Design review of a minibinder against Hyphomicrobium polyhydroxyalkanoic acid synthase

The binder covered a largely hydrophobic surface of polyhydroxyalkanoic acid synthase from Hyphomicrobium. Strands and loops rich in valine and leucine lay beside a helical stretch bearing a lysine and an arginine.

Target sequence: MAAPLIVSIPHTLSREEAVRRLREGMHNLPQSNLVAVDPQPWSGDRMAFTVRALGQSVPGSLEVLDQAVRIEVMLPGLLQKLWEPLKTVLLGRTKALLEKK

Starting binder sequence: SEKRRQEKKNLLAAFRIIFKLAFSDMKTEDEKNKLFLKKKDMYRRVYKDIMEEFGVSEDKIKELIDKYNKITTFEDAKEFHDDFIEFLNKRL

Co-folded model of the target and the binder:
Amino acid sequence: MAAPLIVSIPHTLSREEAVRRLREGMHNLPQSNLVAVDPQPWSGDRMAFTVRALGQSVPGSLEVLDQAVRIEVMLPGLLQKLWEPLKTVLLGRTKALLEKK
Amino acid sequence: SEKRRQEKKNLLAAFRIIFKLAFSDMKTEDEKNKLFLKKKDMYRRVYKDIMEEFGVSEDKIKELIDKYNKITTFEDAKEFHDDFIEFLNKRL
């Protein structure tokens, strides 16, 4: 059984600015024949995405809230032990995109 | 059944993606080695759980886990990971 795993990353930006930074950051992700992050067009404050590897897909979603960005990833139950490493990557990458000098 | 087979295919794909992502922010081989060693026991349990789900014999599970336990570098861990995925894909 796949269960949604959720991380919330706080921000102090306007919702619109947070969306702008995340859209640009997702556009700049490296692409490869082996692994790609495939963002869908934004629907307001929400973007679905799929991580593709070797013809397989892991679905997720990203939602920009007034004070946080919420990321949801659908991990199969046997892989739930991998949540902490995955969460660390998501937190670090999202915080980097949302931070400005 | 075909539903079970597809679930197993999805599981292997997700594992491969997460494994690659977990080390993607490390800039040096030393950082990758340290992270691997820190998480080595966690990955061992994941490998064992997946093999049990695929119905791998206890003797084969022991063989692969013994091989895994000897690994001390990310380079060798990545090779083991790739071989593991290939091994299980052949069983589908």

The 92-residue binder laid its first helix across this surface, while its second helix met target Leu78, Lys81, Leu82 and Pro85. Each round made substitutions in the working design, the best one so far, and was compared with it. All structures and effects on binding were computed, with none measured experimentally.

Round 1. Ala22Lys underperformed in silico. The alanine, on the first helix, had only grazed target Pro85 and Val89, and the lysine variant could not be placed reliably. A charge was probably unwelcome beside these nonpolar residues.

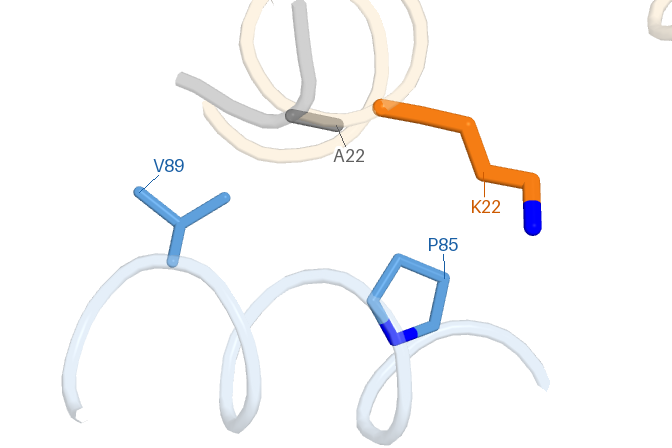
Ala22Lys beside target Pro85 and Val89, with the old side chain gray, the new one orange and target residues blue. In every panel, a dashed line is a polar contact in that particular model; the text follows the consensus of the predictions, so the two can differ.

Round 2. Leu11Ile with Ala13Met left computed performance about level and was not kept. Binder residue 11 added target Pro76 to its contact with Leu78, while residue 13 stayed against target Gln56. The extra packing brought no net benefit.

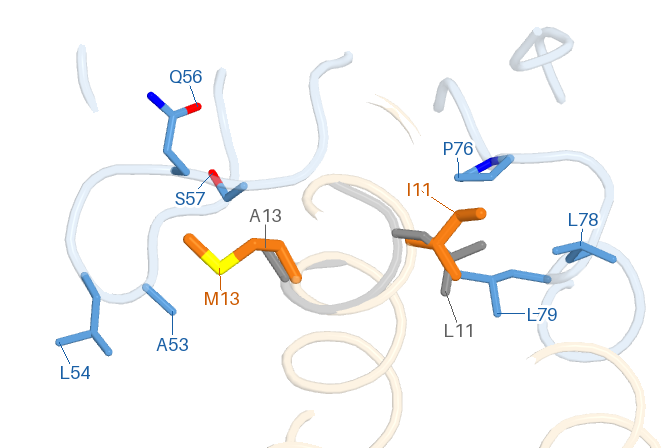
Leu11Ile and Ala13Met near target Gln56, Pro76 and Leu78.

Round 3. Phe15Leu with Leu21Ile underperformed in silico. Binder Phe15 had rested on target Leu79 and Leu82, and binder Leu21 had brushed target Leu86, Val89 and Arg93. No dependable complex emerged. Lost aromatic packing was a plausible cause, but neither substitution was tested alone.

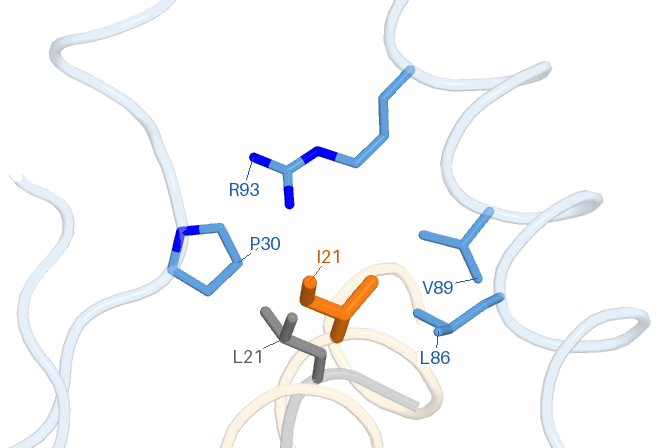
Leu21Ile near target Leu86, Val89 and Arg93.

Round 4. Asp49Gln, on the second helix, underperformed in the calculation. The aspartate had formed a salt bridge with target Lys81, which neutral glutamine cannot do. The variant's position on the target was uncertain, however, so the decline could not be traced to that bridge.

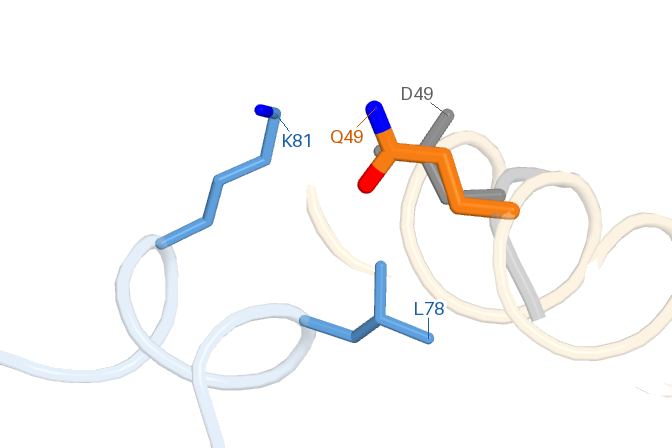
Asp49Gln beside target Leu78 and Lys81.

Round 5. Arg16Ile with Lys39Asn outperformed the working design in silico, and both were carried forward. Binder Arg16 had lain against target Leu54, and isoleucine reached Ala53 as well. Binder Lys39 had lacked a steady partner, whereas asparagine lightly touched target Pro85. Binder Leu12, Ala13 and Ile17 also gained contacts with target Leu54, Ala53 and Val35, respectively. A compact hydrophobe may have suited this nonpolar patch better than arginine, though the gain belonged to the pair.

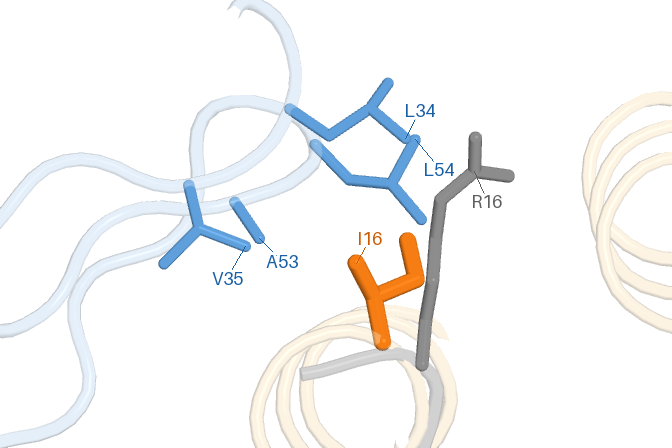
Arg16Ile near target Leu34, Val35, Ala53 and Leu54.

Round 6. Lys20Val and Leu21Tyr together outperformed in silico and were kept. Valine preserved the lysine's contact with target Val35. Binder Leu21 had by then settled against target Leu86, Val89 and Leu90. Tyrosine instead met target Val35 and Arg93 and hydrogen-bonded to the backbone of Pro30, while binder Ile18 lost target Leu86. A ring that both packed and anchored its hydroxyl might have helped, but its share was not isolated.

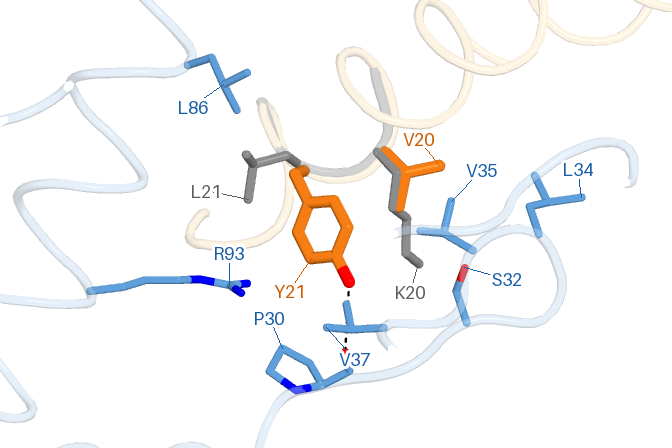
Lys20Val and Leu21Tyr near target Pro30, Val35, Leu86 and Arg93.

Round 7. Lys9Asp with Ala22Arg underperformed heavily in silico. Binder Lys9 had leaned on target Gln56, and binder Ala22 had skimmed target Val89. The variant had no trustworthy placement. Arginine may have repeated the charge mismatch of round 1, although the charge reversal at position 9 could also have mattered.

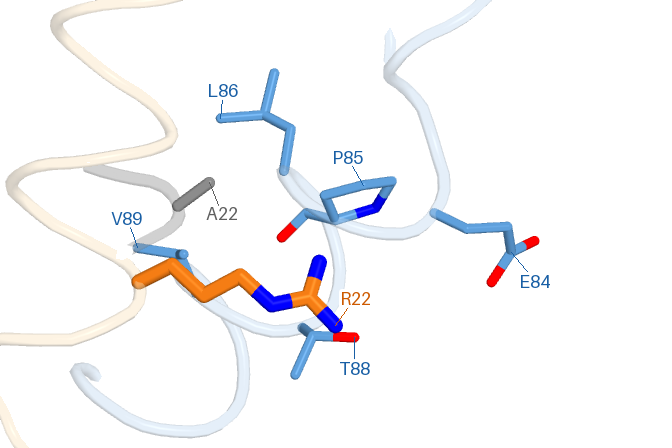
Ala22Arg near target Pro85, Leu86 and Val89.

Round 8. Leu11Met underperformed in the prediction. Leucine had contacted target Pro76, Leu78 and Leu79, and methionine retained only the leucines. A branched side chain seemed to fill this site better than a flexible, linear one.

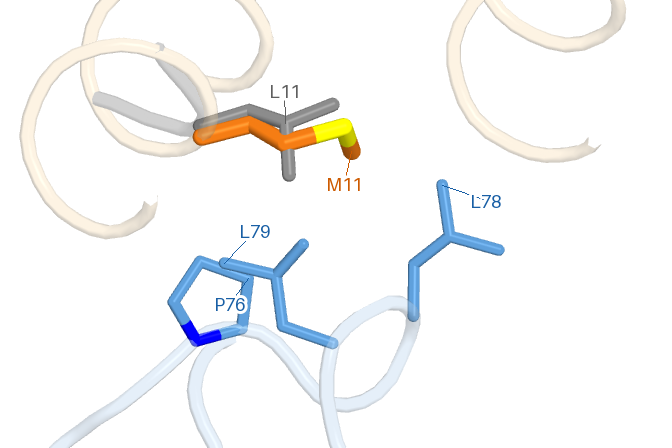
Leu11Met beside target Pro76, Leu78 and Leu79.

Round 9. Ile16Lys with Ile17Phe underperformed by a wide computed margin. Binder residue 16 kept target Leu34 but lost Ala53 and Leu54. Binder residue 17 kept target Val35 and Val51 but exchanged Ala53 and Val58 for Val37. Binder Val20 and Tyr21 both left target Val35, the tyrosine gaining target Val89 and Leu90. Added charge, added bulk or both apparently disturbed the fit along the strands.

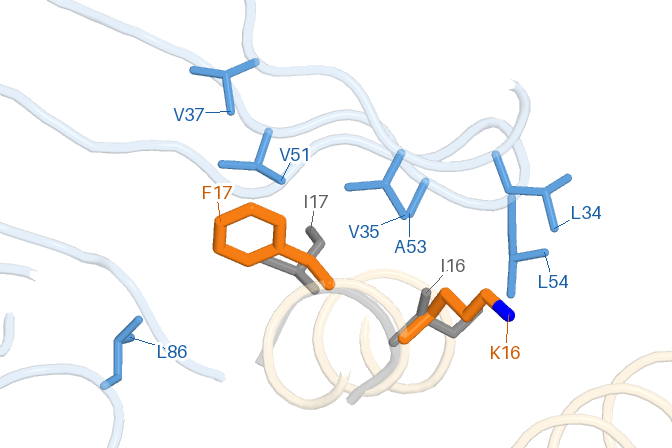
Ile16Lys and Ile17Phe near target Leu34, Val35, Val51, Ala53 and Leu54.

Round 10. Lys9Asn with Asp49Met underperformed severely in silico. Binder Lys9 had contacted target Gln56, while binder Asp49 had touched target Leu78 and paired with Lys81. Without a reliable model of the new complex, the cause remained open.

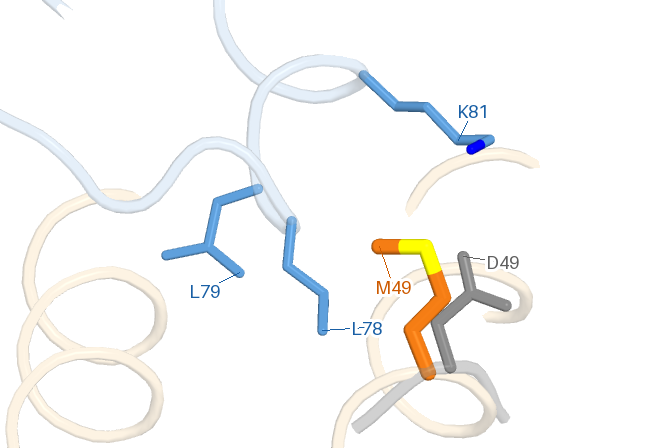
Asp49Met near target Leu78, Leu79 and Lys81, with the variant overlaid on the earlier design's pose.

Round 11. Ala22Met outperformed in silico and joined the working design. Where alanine had scarcely reached target Val89, methionine lay against Pro85 and Leu86. Binder Ile18 regained target Leu86, binder Ser24 gained target Pro30, and a close approach of like charges between binder Arg45 and target Lys81 disappeared. This suggested that lysine and arginine had been mismatched here in charge rather than length.

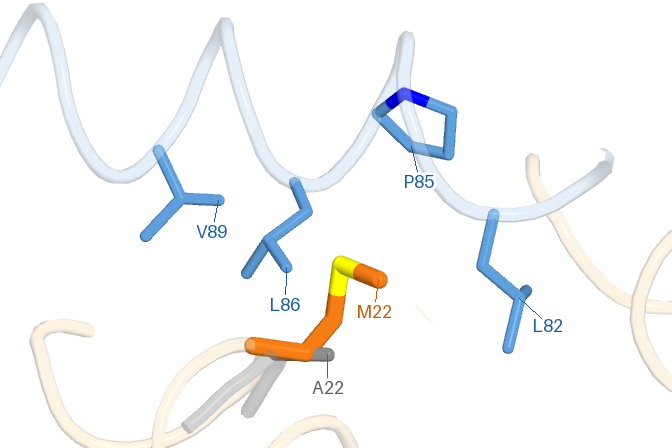
Ala22Met near target Leu82, Pro85, Leu86 and Val89.

Round 12. Ala13Leu with Asp25Gln greatly underperformed in silico. Binder Ala13 had sat against target Ala53 and Gln56, and binder Asp25, in a loop, had formed a salt bridge with target Arg93. The variant's placement was unresolved. Crowding or the lost charge could have contributed, although methionine at position 13 had been tolerated in round 2.

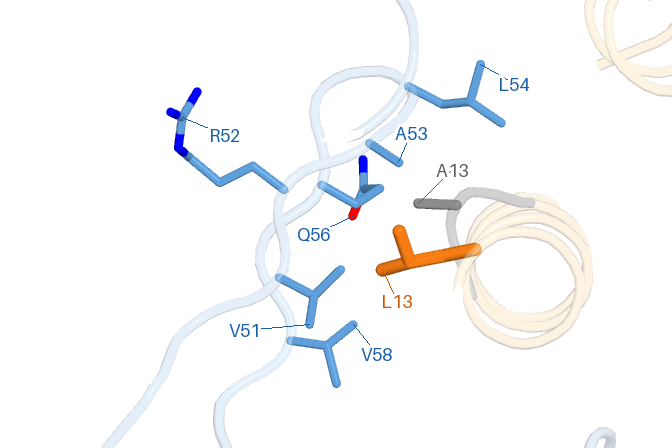
Ala13Leu near target Ala53, Leu54 and Gln56.

Round 13. Ile17Phe with Met22Ala underperformed sharply in the calculation. Phenylalanine again gave up target Ala53 and Val58, this time for Leu75 and Leu86. Alanine replaced the methionine's packing with glancing contacts to target Pro85 and Val89, and binder Ile18 lost target Leu86. Undoing round 11 probably accounted for some of the decline, leaving the ring's own cost uncertain.

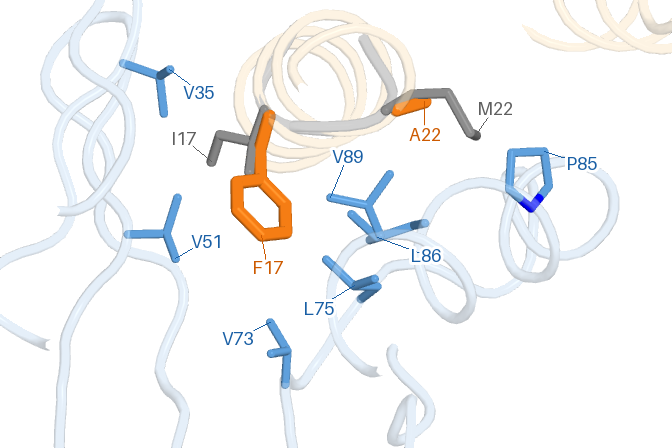
Ile17Phe and Met22Ala near target Val35, Val51, Leu75, Pro85 and Leu86.

Round 14. Met42Leu with Asp49Asn roughly matched the working design in silico and was set aside. Binder residue 42 kept target Pro85 but lost Lys81 and Leu82. Binder residue 49 stayed on target Leu78 without its salt bridge to Lys81. That bridge therefore looked dispensable, at least in this combination.

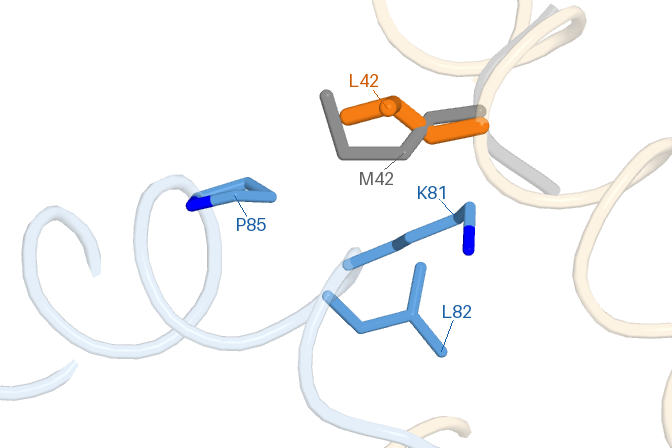
Met42Leu beside target Lys81, Leu82 and Pro85.

Round 15. Met42Asp made little computed difference and was not adopted. Of the methionine's target partners, Lys81, Leu82 and Pro85, aspartate retained only Lys81. Binder Val46 lost its contact with that lysine, and binder Asp49 lost its salt bridge. This part of the second helix appeared forgiving, and the contacts left round 4 unexplained.

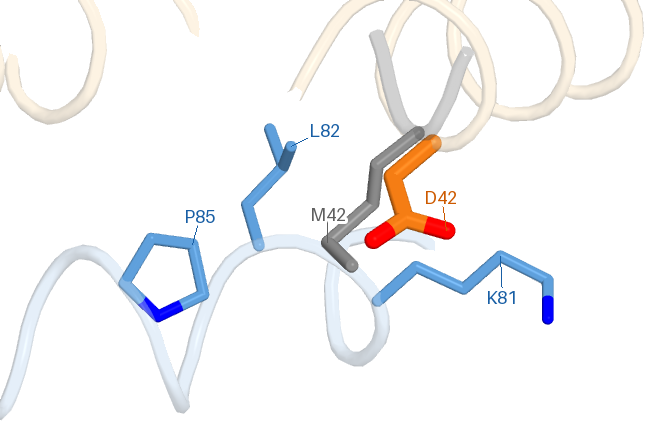
Met42Asp beside target Lys81, Leu82 and Pro85.

Round 16. Ala13Phe with Tyr21Ile underperformed drastically in silico. Binder Ala13 had fitted against target Ala53 and Gln56. Binder Tyr21 had covered target Pro30 and Val35, with hydrogen bonds to Pro30 and Arg93. No credible arrangement was found for the variant. Isoleucine lacked the tyrosine's ring and hydroxyl, and phenylalanine may have crowded the strands, but the effects could not be separated.

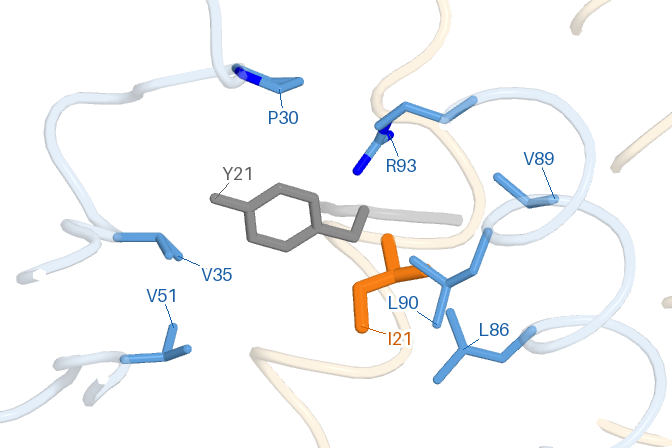
Tyr21Ile near target Pro30, Val35 and Arg93, with the variant overlaid on the earlier design's pose.

Round 17. Ile17Leu with Asp25Asn underperformed in silico. Leucine held target Val51, Ala53 and Val58 but lost Val35, while asparagine touched target Arg93 without a salt bridge. Binder Ser24 lost its hydrogen bond to that arginine, and binder Ile18 and Met22 lost target Leu75 and Leu86, respectively. New contacts from binder Tyr21 to target Leu86, Val89 and Leu90 evidently did not compensate. Altered branching, lost charge or both may have been responsible.

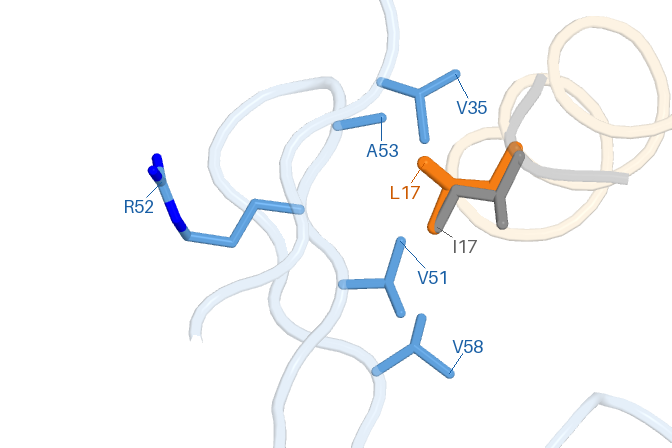
Ile17Leu near target Val35, Val51, Ala53 and Val58.

Round 18. Asn10Arg with Leu12Phe underperformed by a large margin in silico. Binder Asn10 had just reached target Gln56 and Pro76, and binder Leu12 had rested on target Leu54. The variant could not be positioned with confidence, so crowding by the larger side chains remained a guess.

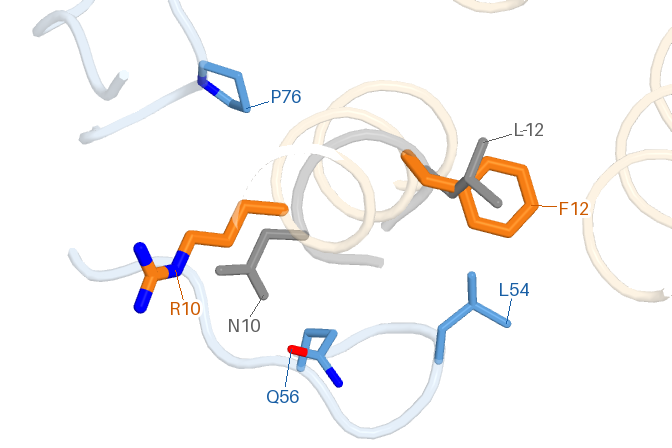
Asn10Arg and Leu12Phe near target Leu54, Gln56 and Pro76, with the variant overlaid on the earlier design's pose.

The best design overall came from round 11 and carried Arg16Ile, Lys20Val, Leu21Tyr, Ala22Met and Lys39Asn. It far outperformed the starting binder in silico, and its interface was predicted with confidence.

Final binder sequence: SEKRRQEKKNLLAAFIIIFVYMFSDMKTEDEKNKLFLKNKDMYRRVYKDIMEEFGVSEDKIKELIDKYNKITTFEDAKEFHDDFIEFLNKRL

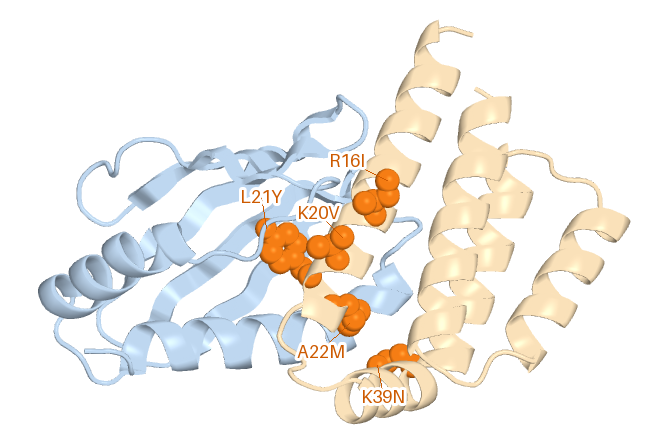
The final complex, with the target pale blue, the binder pale orange and side chains that differ from the start as orange spheres.

The predictions favored a hydrophobic first helix as the core of the interface. Binder Ile16 and Ile17 supplied branched side chains to the patch around target Val35, Ala53 and Leu54, while binder Leu11, Phe15 and Ile18 covered the target stretch from Leu75 to Leu86. Methionine was preferred at binder position 22, against target Pro85 and Leu86, and was the only gain isolated to one substitution. Binder Val20 and Tyr21 were favored together, with tyrosine bonding to the target backbone at Pro30. Binder Ser24 and Asp25 gave target Arg93 polar and acidic partners. On the second helix, position 42 was tolerant, while mixed results left aspartate the safest choice at 49.

The predictions disfavored positive charge at binder position 22, methionine at 11 and glutamine at 49. On the weaker evidence of paired substitutions, they also argued against lysine at 16, arginine at 10, phenylalanine at 12, 13 or 17, and replacing Lys9, Phe15, Tyr21 or Asp25.